Biochemist: The target is dynein light chain from Neopterygii: MAGTGEGKKEEADYKRLHSFPLIRHTDMPEEMRVETMELCVTACEKFATNNESAAKMIKESMDKKFGSSWHVVIGEGFGFEVTHEVKNLLYMFFGGSLAVCVWKCS

The starting nanobody, numbered sequentially along its chain, is: QVQLVETGGGLVQPGGSLRLSCTASGFISDDDLMYWVRQAPGKGLEWLSEILLGSGITSYADSVKGRFTISRDNAKNTLYLQMNSLQPDDTAVYFCAKGEFYDKYKYPLNDYWGQGTQVTVSS

Here is the predicted structure of the unmutated complex.
């Protein structure tokens, strides 16, 4: 059993570090990148136990904001290879090992 | 600007050990995070370990906890990953990555990745 203690602040800081998105690869312009990252984080936090619902929210919002058709995969330990429209791909990690891949291909 | 170069990969037998190095060129800030990530053939990326450069706080994925150790040498801007008790499913390309915080944004926007180093665990 772990004791309670004075290390609580350091563990809180540590857990905040683990929640940051880490971009593996994107060709999105900066403003689009920020909007897409924030949407992905919001969706994954809202649907923390249901990746299908998170992916649906991301896809629908991206279709509305940037035009159809967007595709989204969320999970751990997957590989991917997709064809996408130039400047319309973002691949990031969230919460350590959760991967989110978002791309446009009409 | 910032470039990361991984070295130390190679062929090793099961149960063996390797030490990976990641040398950073360019500016390194106390706010920066550095990561080790791997990608097995035909698989997705797997985060392994991270270190906050300012505080030295580290963390590990459950899959490598107790076998891998992240460390750094401030004088050389070098990050290490000591890998012990290697098994065939540790075979992967190992990447070093660095993220930077900016006051203006909630998240790091600039993430830098090395080219990776191959580790092969085979009898």
């Amino acid at each position: 059993m772990a004791g309670t203690g004075e290390g609580k602040k350091e563990e809180a800081d540590y857990k905040r570090l683990h929640s940051f998105p880490l971009i593996r690869h994107t060709d999105m312009p900066e403003e689009m990148r920020v909007e897409t990252m924030e949407l992905c984080v919001t969706a994954c936090e809202k649907f923390a136990t249901n990746n299908e619902s998170a992916a649906k929210m991301i896809k629908e919002s991206m279709d509305k904001k940037f035009g159809s058709s967007w595709h989204v995969v969320i999970g751990e330990g997957f590989g991917f290879e997709v064809t996408h429209e130039v400047k319309n791909l973002l691949y990031m990690f969230f919460g350590g090992s959760l991967a989110v891949c978002v791309w446009k291909c009409s | 600007q910032v470039q990361l170069v991984e070295t130390g990969g190679g062929l090793v037998q099961p149960g063996g050990s390797l030490r990976l190095s990641c040398t950073a060129s360019g500016f390194i800030s106390d706010d920066d995070l550095m990561y080790w990530v791997r990608q097995a053939p035909g698989k997705g990326l797997e985060w392994l370990s991270e270190i906050l450069l300012g505080s030295g706080i580290t963390s590990y994925a459950d899959s490598v906890k107790g076998r891998f150790t992240i460390s750094r040498d401030n004088a050389k801007n070098t990050l290490y990953l000591q890998m012990n008790s290697l098994q065939p499913d540790d075979t992967a390309v190992y990447f070093c990555a660095k993220g930077e915080f900016y006051d203006k944004y909630k998240y790091p926007l600039n993430d830098y990745w090395g080219q990776g180093t191959q580790v092969t665990v085979s009898s």

Structural biologist: All structures and effects on binding here are computed predictions, and none has been tested experimentally.

Biochemist: The first step makes the binder edits L52Y, K106L and D111R. What happens?

Structural biologist: Binder L52 rests on target L17, K106 grazes target F20, and D111 lies against target L22 and I23, hydrogen-bonding to the latter's backbone. The predicted effect is negative. The variant has no reliable pose. Reversing the charge beside that backbone may hurt, but the edits cannot be separated.

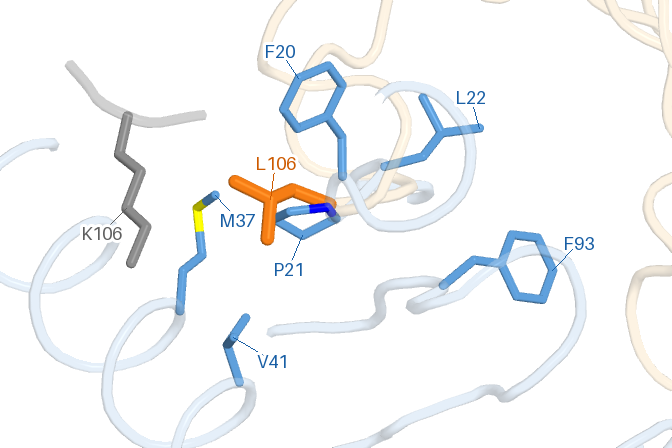
K106L, overlaid on the parent's pose near target F20, M37 and V41, with the old side chain gray, the new orange and the target blue. Only one of the repeated predictions is pictured each time, with dashes for its possible hydrogen bonds; the description keeps to bonds found in a majority of the models.

Biochemist: What about Y107F with L109G?

Structural biologist: In the binder's CDR3 loop, Y107 covers target P21, M37 and V41, while L109 meets target V34 and M37. This has a negative predicted effect, and the placement is uncertain. Losing a hydroxyl and adding a flexible glycine could unsettle the loop.

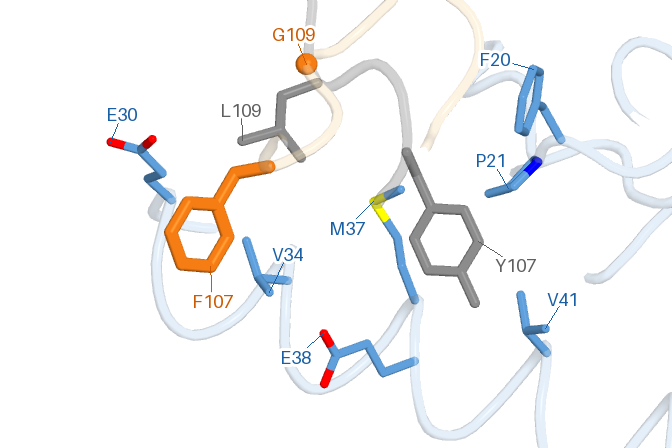
Y107F and L109G, overlaid on the parent's pose near target P21, V34, M37 and V41.

Biochemist: And K106G with L109E?

Structural biologist: The lysine only brushes target F20, and the leucine sits on target V34 and M37. The prediction is negative, with no dependable pose. Glutamate may be unwelcome near those nonpolar residues and the target's acidic E30.

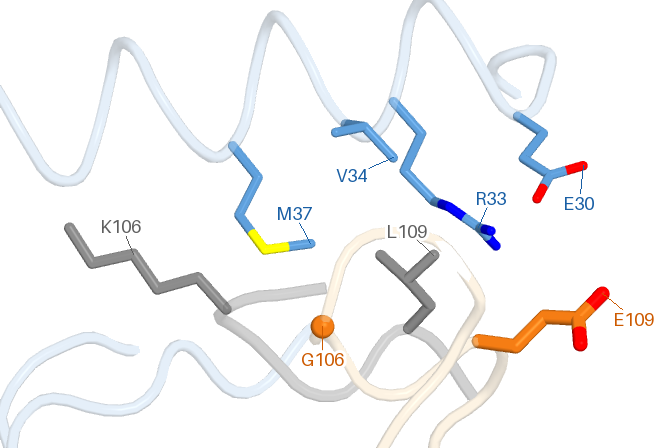
L109E and K106G, with target E30, R33, V34 and M37.

Biochemist: How do F101V and Y107M fare?

Structural biologist: Binder F101 leans on target F20, and Y107 on target P21, M37 and V41. Their replacement is negative in the prediction. New contacts are unresolved, but removing both rings probably leaves this hydrophobic patch poorly covered.

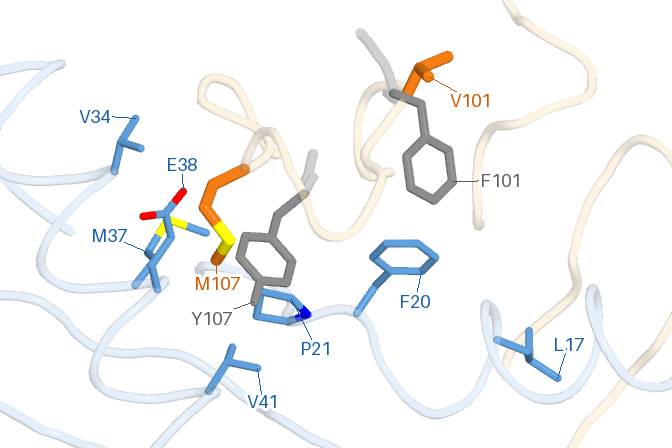
Y107M and F101V, with target F20, P21, M37 and V41.

Biochemist: Next come G99A and D103S.

Structural biologist: Neither CDR3 residue touches the target consistently. The predicted effect is positive, so both edits enter the parent sequence, the best design so far. They still make no steady contact, but binder V37 now reaches target F93, W47 forms a backbone hydrogen bond with target G96, and Y105 settles against target E30. One or both edits may act indirectly through the loop's shape.

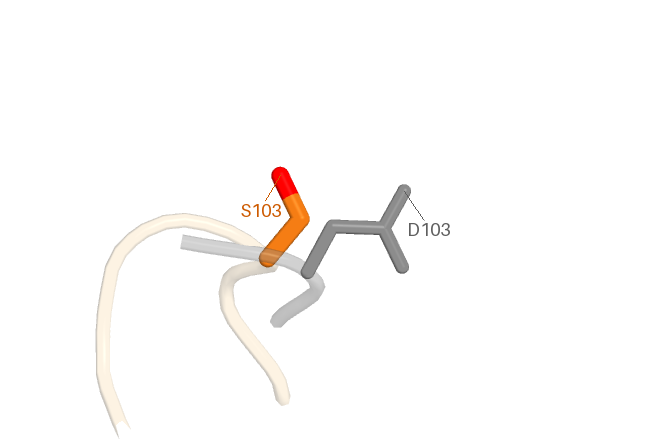
D103S, with no target residue close enough to draw.

Biochemist: On that parent sequence, what do L52M, S59G and Y105R do?

Structural biologist: Binder L52 contacts target L17, S59 skims target Y14 and L17, and Y105 lies on target E30 and V34, hydrogen-bonding to the glutamate. The predicted effect is strongly negative. No clear pose emerges. Arginine might pair with that glutamate, but perhaps cannot replace the ring's packing, and the two CDR2 edits may contribute.

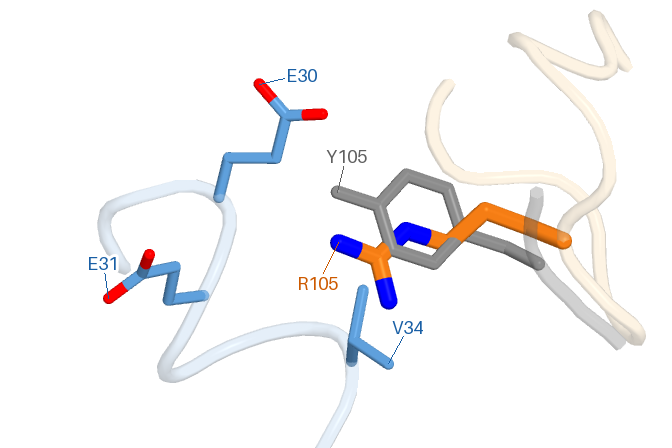
Y105R, with target E30, E31 and V34.

Biochemist: And L52I, K106Y and L109G?

Structural biologist: Binder L52 meets target L17, and K106 grazes target F20 and E38. Binder L109 now touches target E30 and V34, with its backbone hydrogen-bonded to target R33. The combination has a large negative predicted effect and cannot be placed reliably. Glycine may again loosen the loop, though it is not tested alone.

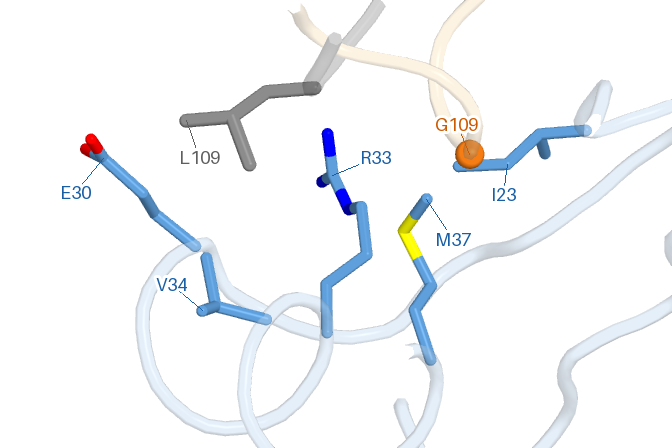
L109G, overlaid on the parent's pose near target E30, R33 and V34.

Biochemist: What if the edits are F101Y and Y107F?

Structural biologist: Binder F101 sits on target F20, while Y107 spans target F20, P21, M37, E38 and V41. The prediction is strongly negative, and the contacts are uncertain. Only hydroxyls change, so burying a new one at 101, losing the one at 107, or both, appears costly.

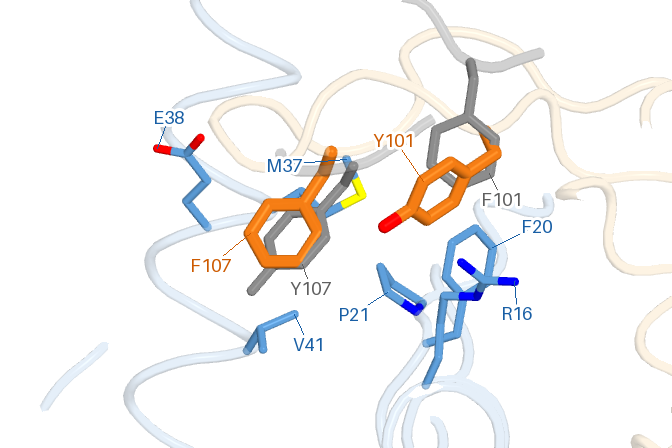
Y107F and F101Y, with target F20, P21, M37 and E38.

Biochemist: How about I57S and K106Y?

Structural biologist: Both make glancing contacts, I57 with target K9 and L17, and K106 with target F20 and E38. A large negative effect is predicted. There is no trustworthy pose, and those light contacts do not explain the loss.

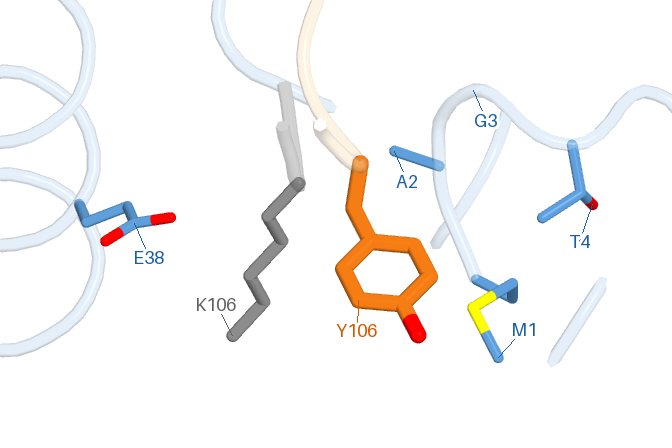
K106Y, with target M1, A2, G3, T4 and E38.

Biochemist: Then Y105E with Y107H?

Structural biologist: Binder Y105 engages target E30 and V34, and Y107 covers the patch around target P21 and M37. Here the predicted effect is strongly negative. The placement is unresolved, but glutamate could repel target E30, and histidine offers less hydrophobic surface.

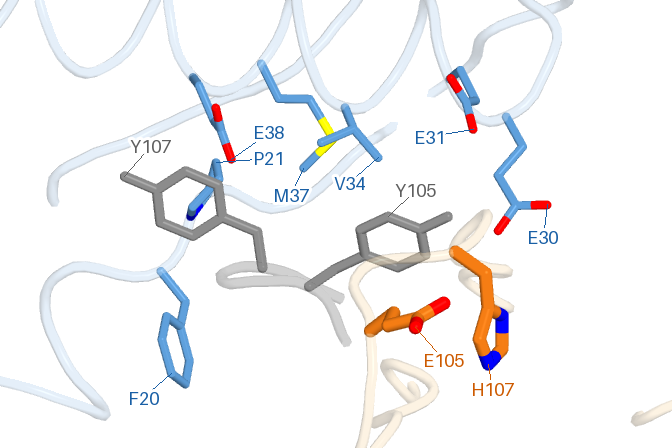
Y107H and Y105E, overlaid on the parent's pose near target P21, E30, V34 and M37.

Biochemist: What follows from E50Y and D111E?

Structural biologist: Binder E50, in CDR2, touches target L17 and hydrogen-bonds to the backbone of target H18. Binder D111 contacts target I23 and bonds to its backbone. The pair has a positive predicted effect and joins the parent sequence. Y50 stays on target L17 and bonds to the backbone of target Y14, while E111 keeps the aspartate's contacts and adds target L22. Binder L109 trades target E30 and R33 for M37. Longer reach may help at either edited position.

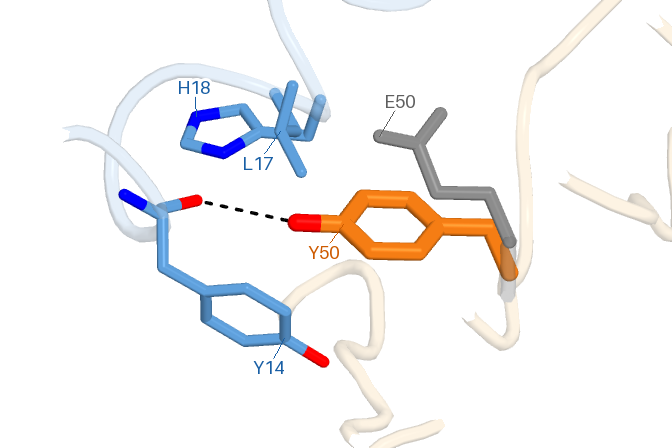
E50Y, with target Y14, L17 and H18.

Biochemist: From there, what about Y50E and I57S?

Structural biologist: Binder Y50 holds target Y14 and L17, and I57 now also rests on target Y14. The predicted effect is strongly negative. The binder shifts, E50 only brushes target L17 and H18, and S57 has no steady partner. Releasing both contacts with target Y14 may be too much in this background.

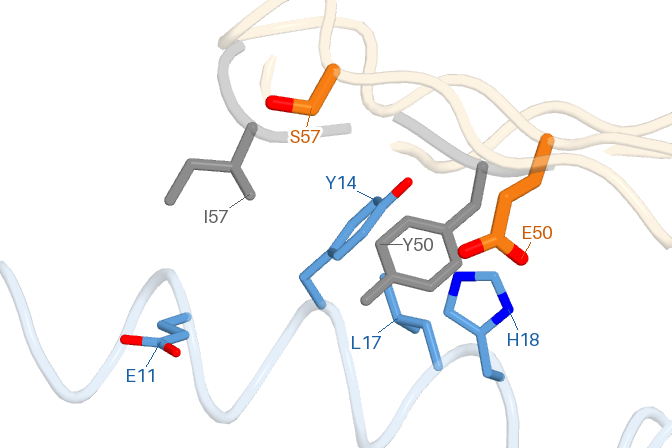
Y50E and I57S, with target E11, Y14, L17 and H18.

Biochemist: And L33I with Y105W?

Structural biologist: Binder L33, in CDR1, grazes target L17, while Y105 bonds to target E30 and lies on V34. This step is negative in the prediction. I33 makes no steady contact, and W105 keeps target V34 but loses the hydrogen bond, which may explain part of the cost. Binder L109 also moves from target M37 to E30.

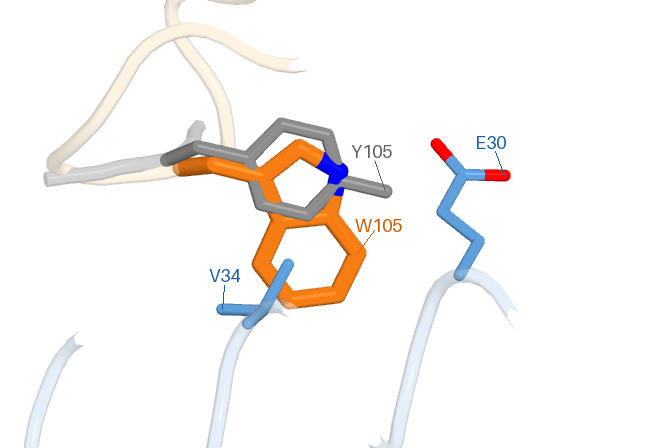
Y105W, with target E30 and V34.

Biochemist: What do Y35E and S103R give?

Structural biologist: Binder Y35 presses on target L22, and S103 just reaches target E6. They give a large negative predicted effect, without a convincing pose. Putting a charge where a ring meets leucine is a plausible cause.

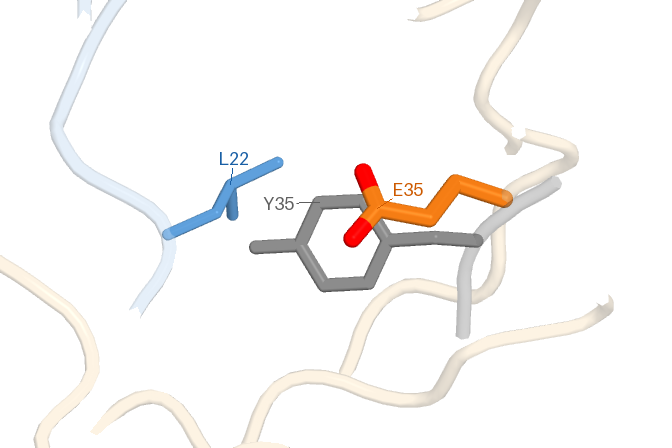
Y35E, with target L22.

Biochemist: Next are S59K and P108Y.

Structural biologist: Binder S59 has no consistent contact here, and P108 nestles against target F20. The prediction comes out strongly negative. No contacts can be assigned, but tyrosine may crowd the site or remove a bend that proline supports.

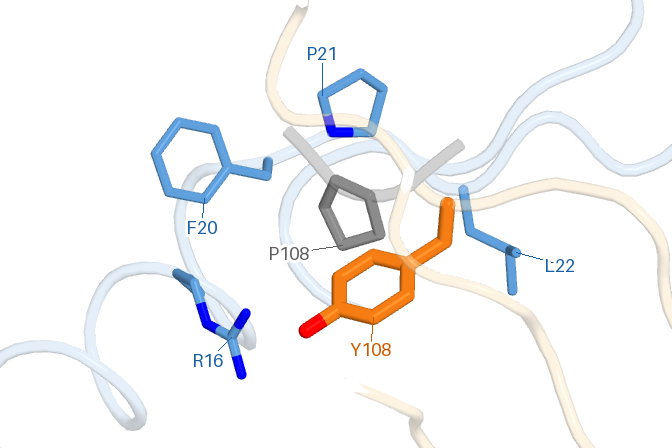
P108Y, with target R16, F20, P21 and L22.

Biochemist: How do I57W and Y107W compare with the parent sequence?

Structural biologist: Binder I57 touches target Y14, and Y107 spans target F20, P21, M37, E38 and V41. The predicted effect is large and negative. W57 adds target E11, but W107 loses target E38 and V41. Binder F101 also leaves target F20, and E111 leaves target L22. The larger ring at 107 may fit poorly and displace its neighbors.

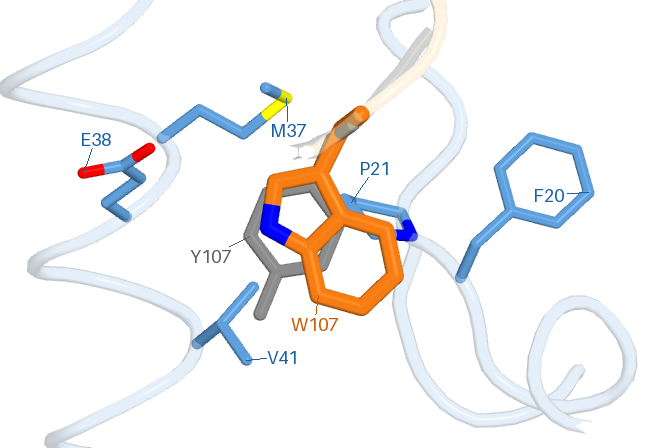
Y107W, with target F20, P21, M37, E38 and V41.

Biochemist: What about I57S, L109Q and E111V?

Structural biologist: Binder I57 rests on target Y14, L109 on target V34 and M37, and E111 on target L22 and I23, with a bond to the latter's backbone. The predicted effect is positive, and all three enter the parent sequence. S57 has no steady contact, Q109 hydrogen-bonds to target R33, V111 keeps target L22, and K106 now lies against target E38. Glutamine may suit the charged rim, and valine may avoid burying an acid, but neither edit is isolated.

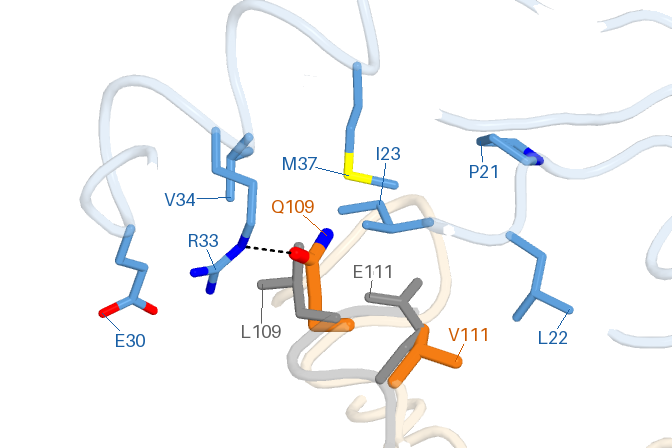
L109Q and E111V, with target L22, I23, R33, V34 and M37.

Biochemist: And F101E, Y107R and Q109Y?

Structural biologist: Binder F101 now contacts target Y14, L17 and F20, Y107 covers its usual patch, and Q109 bonds to target R33. A strongly negative effect is predicted. The pose moves, E101 loses steady contact, and K106 leaves target E38. R107 forms a salt bridge with that glutamate and Y109 bonds to target E30, but these gains apparently cannot replace the lost aromatic packing.

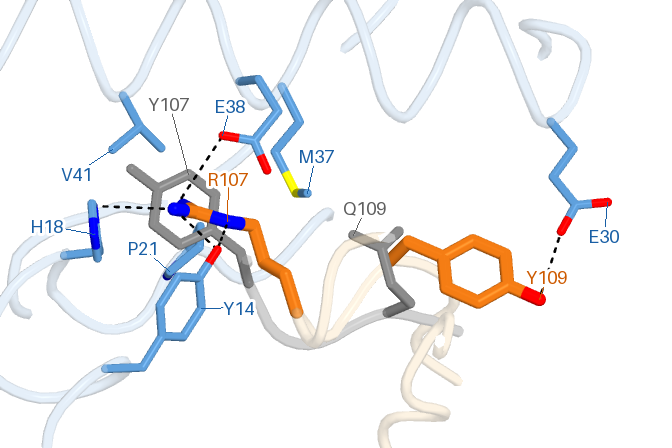
Y107R and Q109Y, with target P21, E30, M37 and E38.

Biochemist: What happens with Y50E and Q109A?

Structural biologist: Binder Y50 touches target L17 and bonds to the backbone of target Y14, while Q109 bonds to target R33. The predicted effect is about neutral, so the parent sequence stays. E50 contacts target L17 and H18 and bonds to the histidine's backbone, while A109 reaches target R33 through its own backbone. These substitute bonds may compensate.

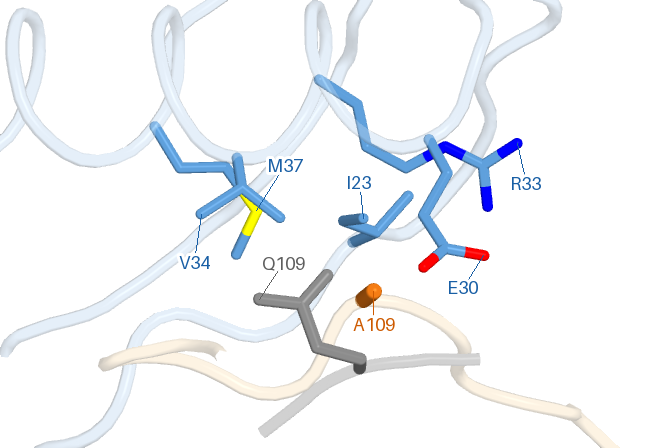
Q109A, with target E30, R33, V34 and M37.

Biochemist: Which design ranks best overall?

Structural biologist: The one carrying E50Y, I57S, G99A, D103S, L109Q and D111V. Its predicted binding is far better than the start's, with moderate confidence in the modeled interface. Its sequence is: QVQLVETGGGLVQPGGSLRLSCTASGFISDDDLMYWVRQAPGKGLEWLSYILLGSGSTSYADSVKGRFTISRDNAKNTLYLQMNSLQPDDTAVYFCAKAEFYSKYKYPQNVYWGQGTQVTVSS

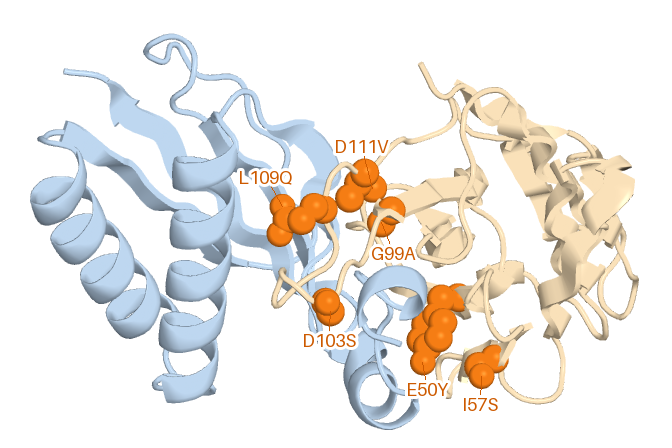
The final complex, with the target pale blue, the binder pale orange and side chains that differ from the start as orange spheres.

Biochemist: So what does this target want from a binder?

Structural biologist: The predictions favor closely fitted rings in CDR3: F101 on target Y14, L17 and F20, P108 on target L17 and F20, Y107 across the patch around target P21 and M37, and Y105 on target V34 with a hydrogen bond to E30. Binder Y35, V37, L45 and W113 cover the target's strand residues L22, R24 and F93, while binder W47 and W113 bond to the backbone of target G96 and I23.

Other binder positions allow more choice. Tyrosine or, in some backgrounds, glutamate serves at 50, glutamine or alanine at 109, and valine or glutamate at 111. Alanine at 99 and serine at 103 are favored together.

Because the edits come in groups, the cautions are inferences. The predictions disfavor resizing or charging the CDR3 rings, moving their hydroxyls, placing glycine at 109, and putting an acid at binder 35 or next to target E30.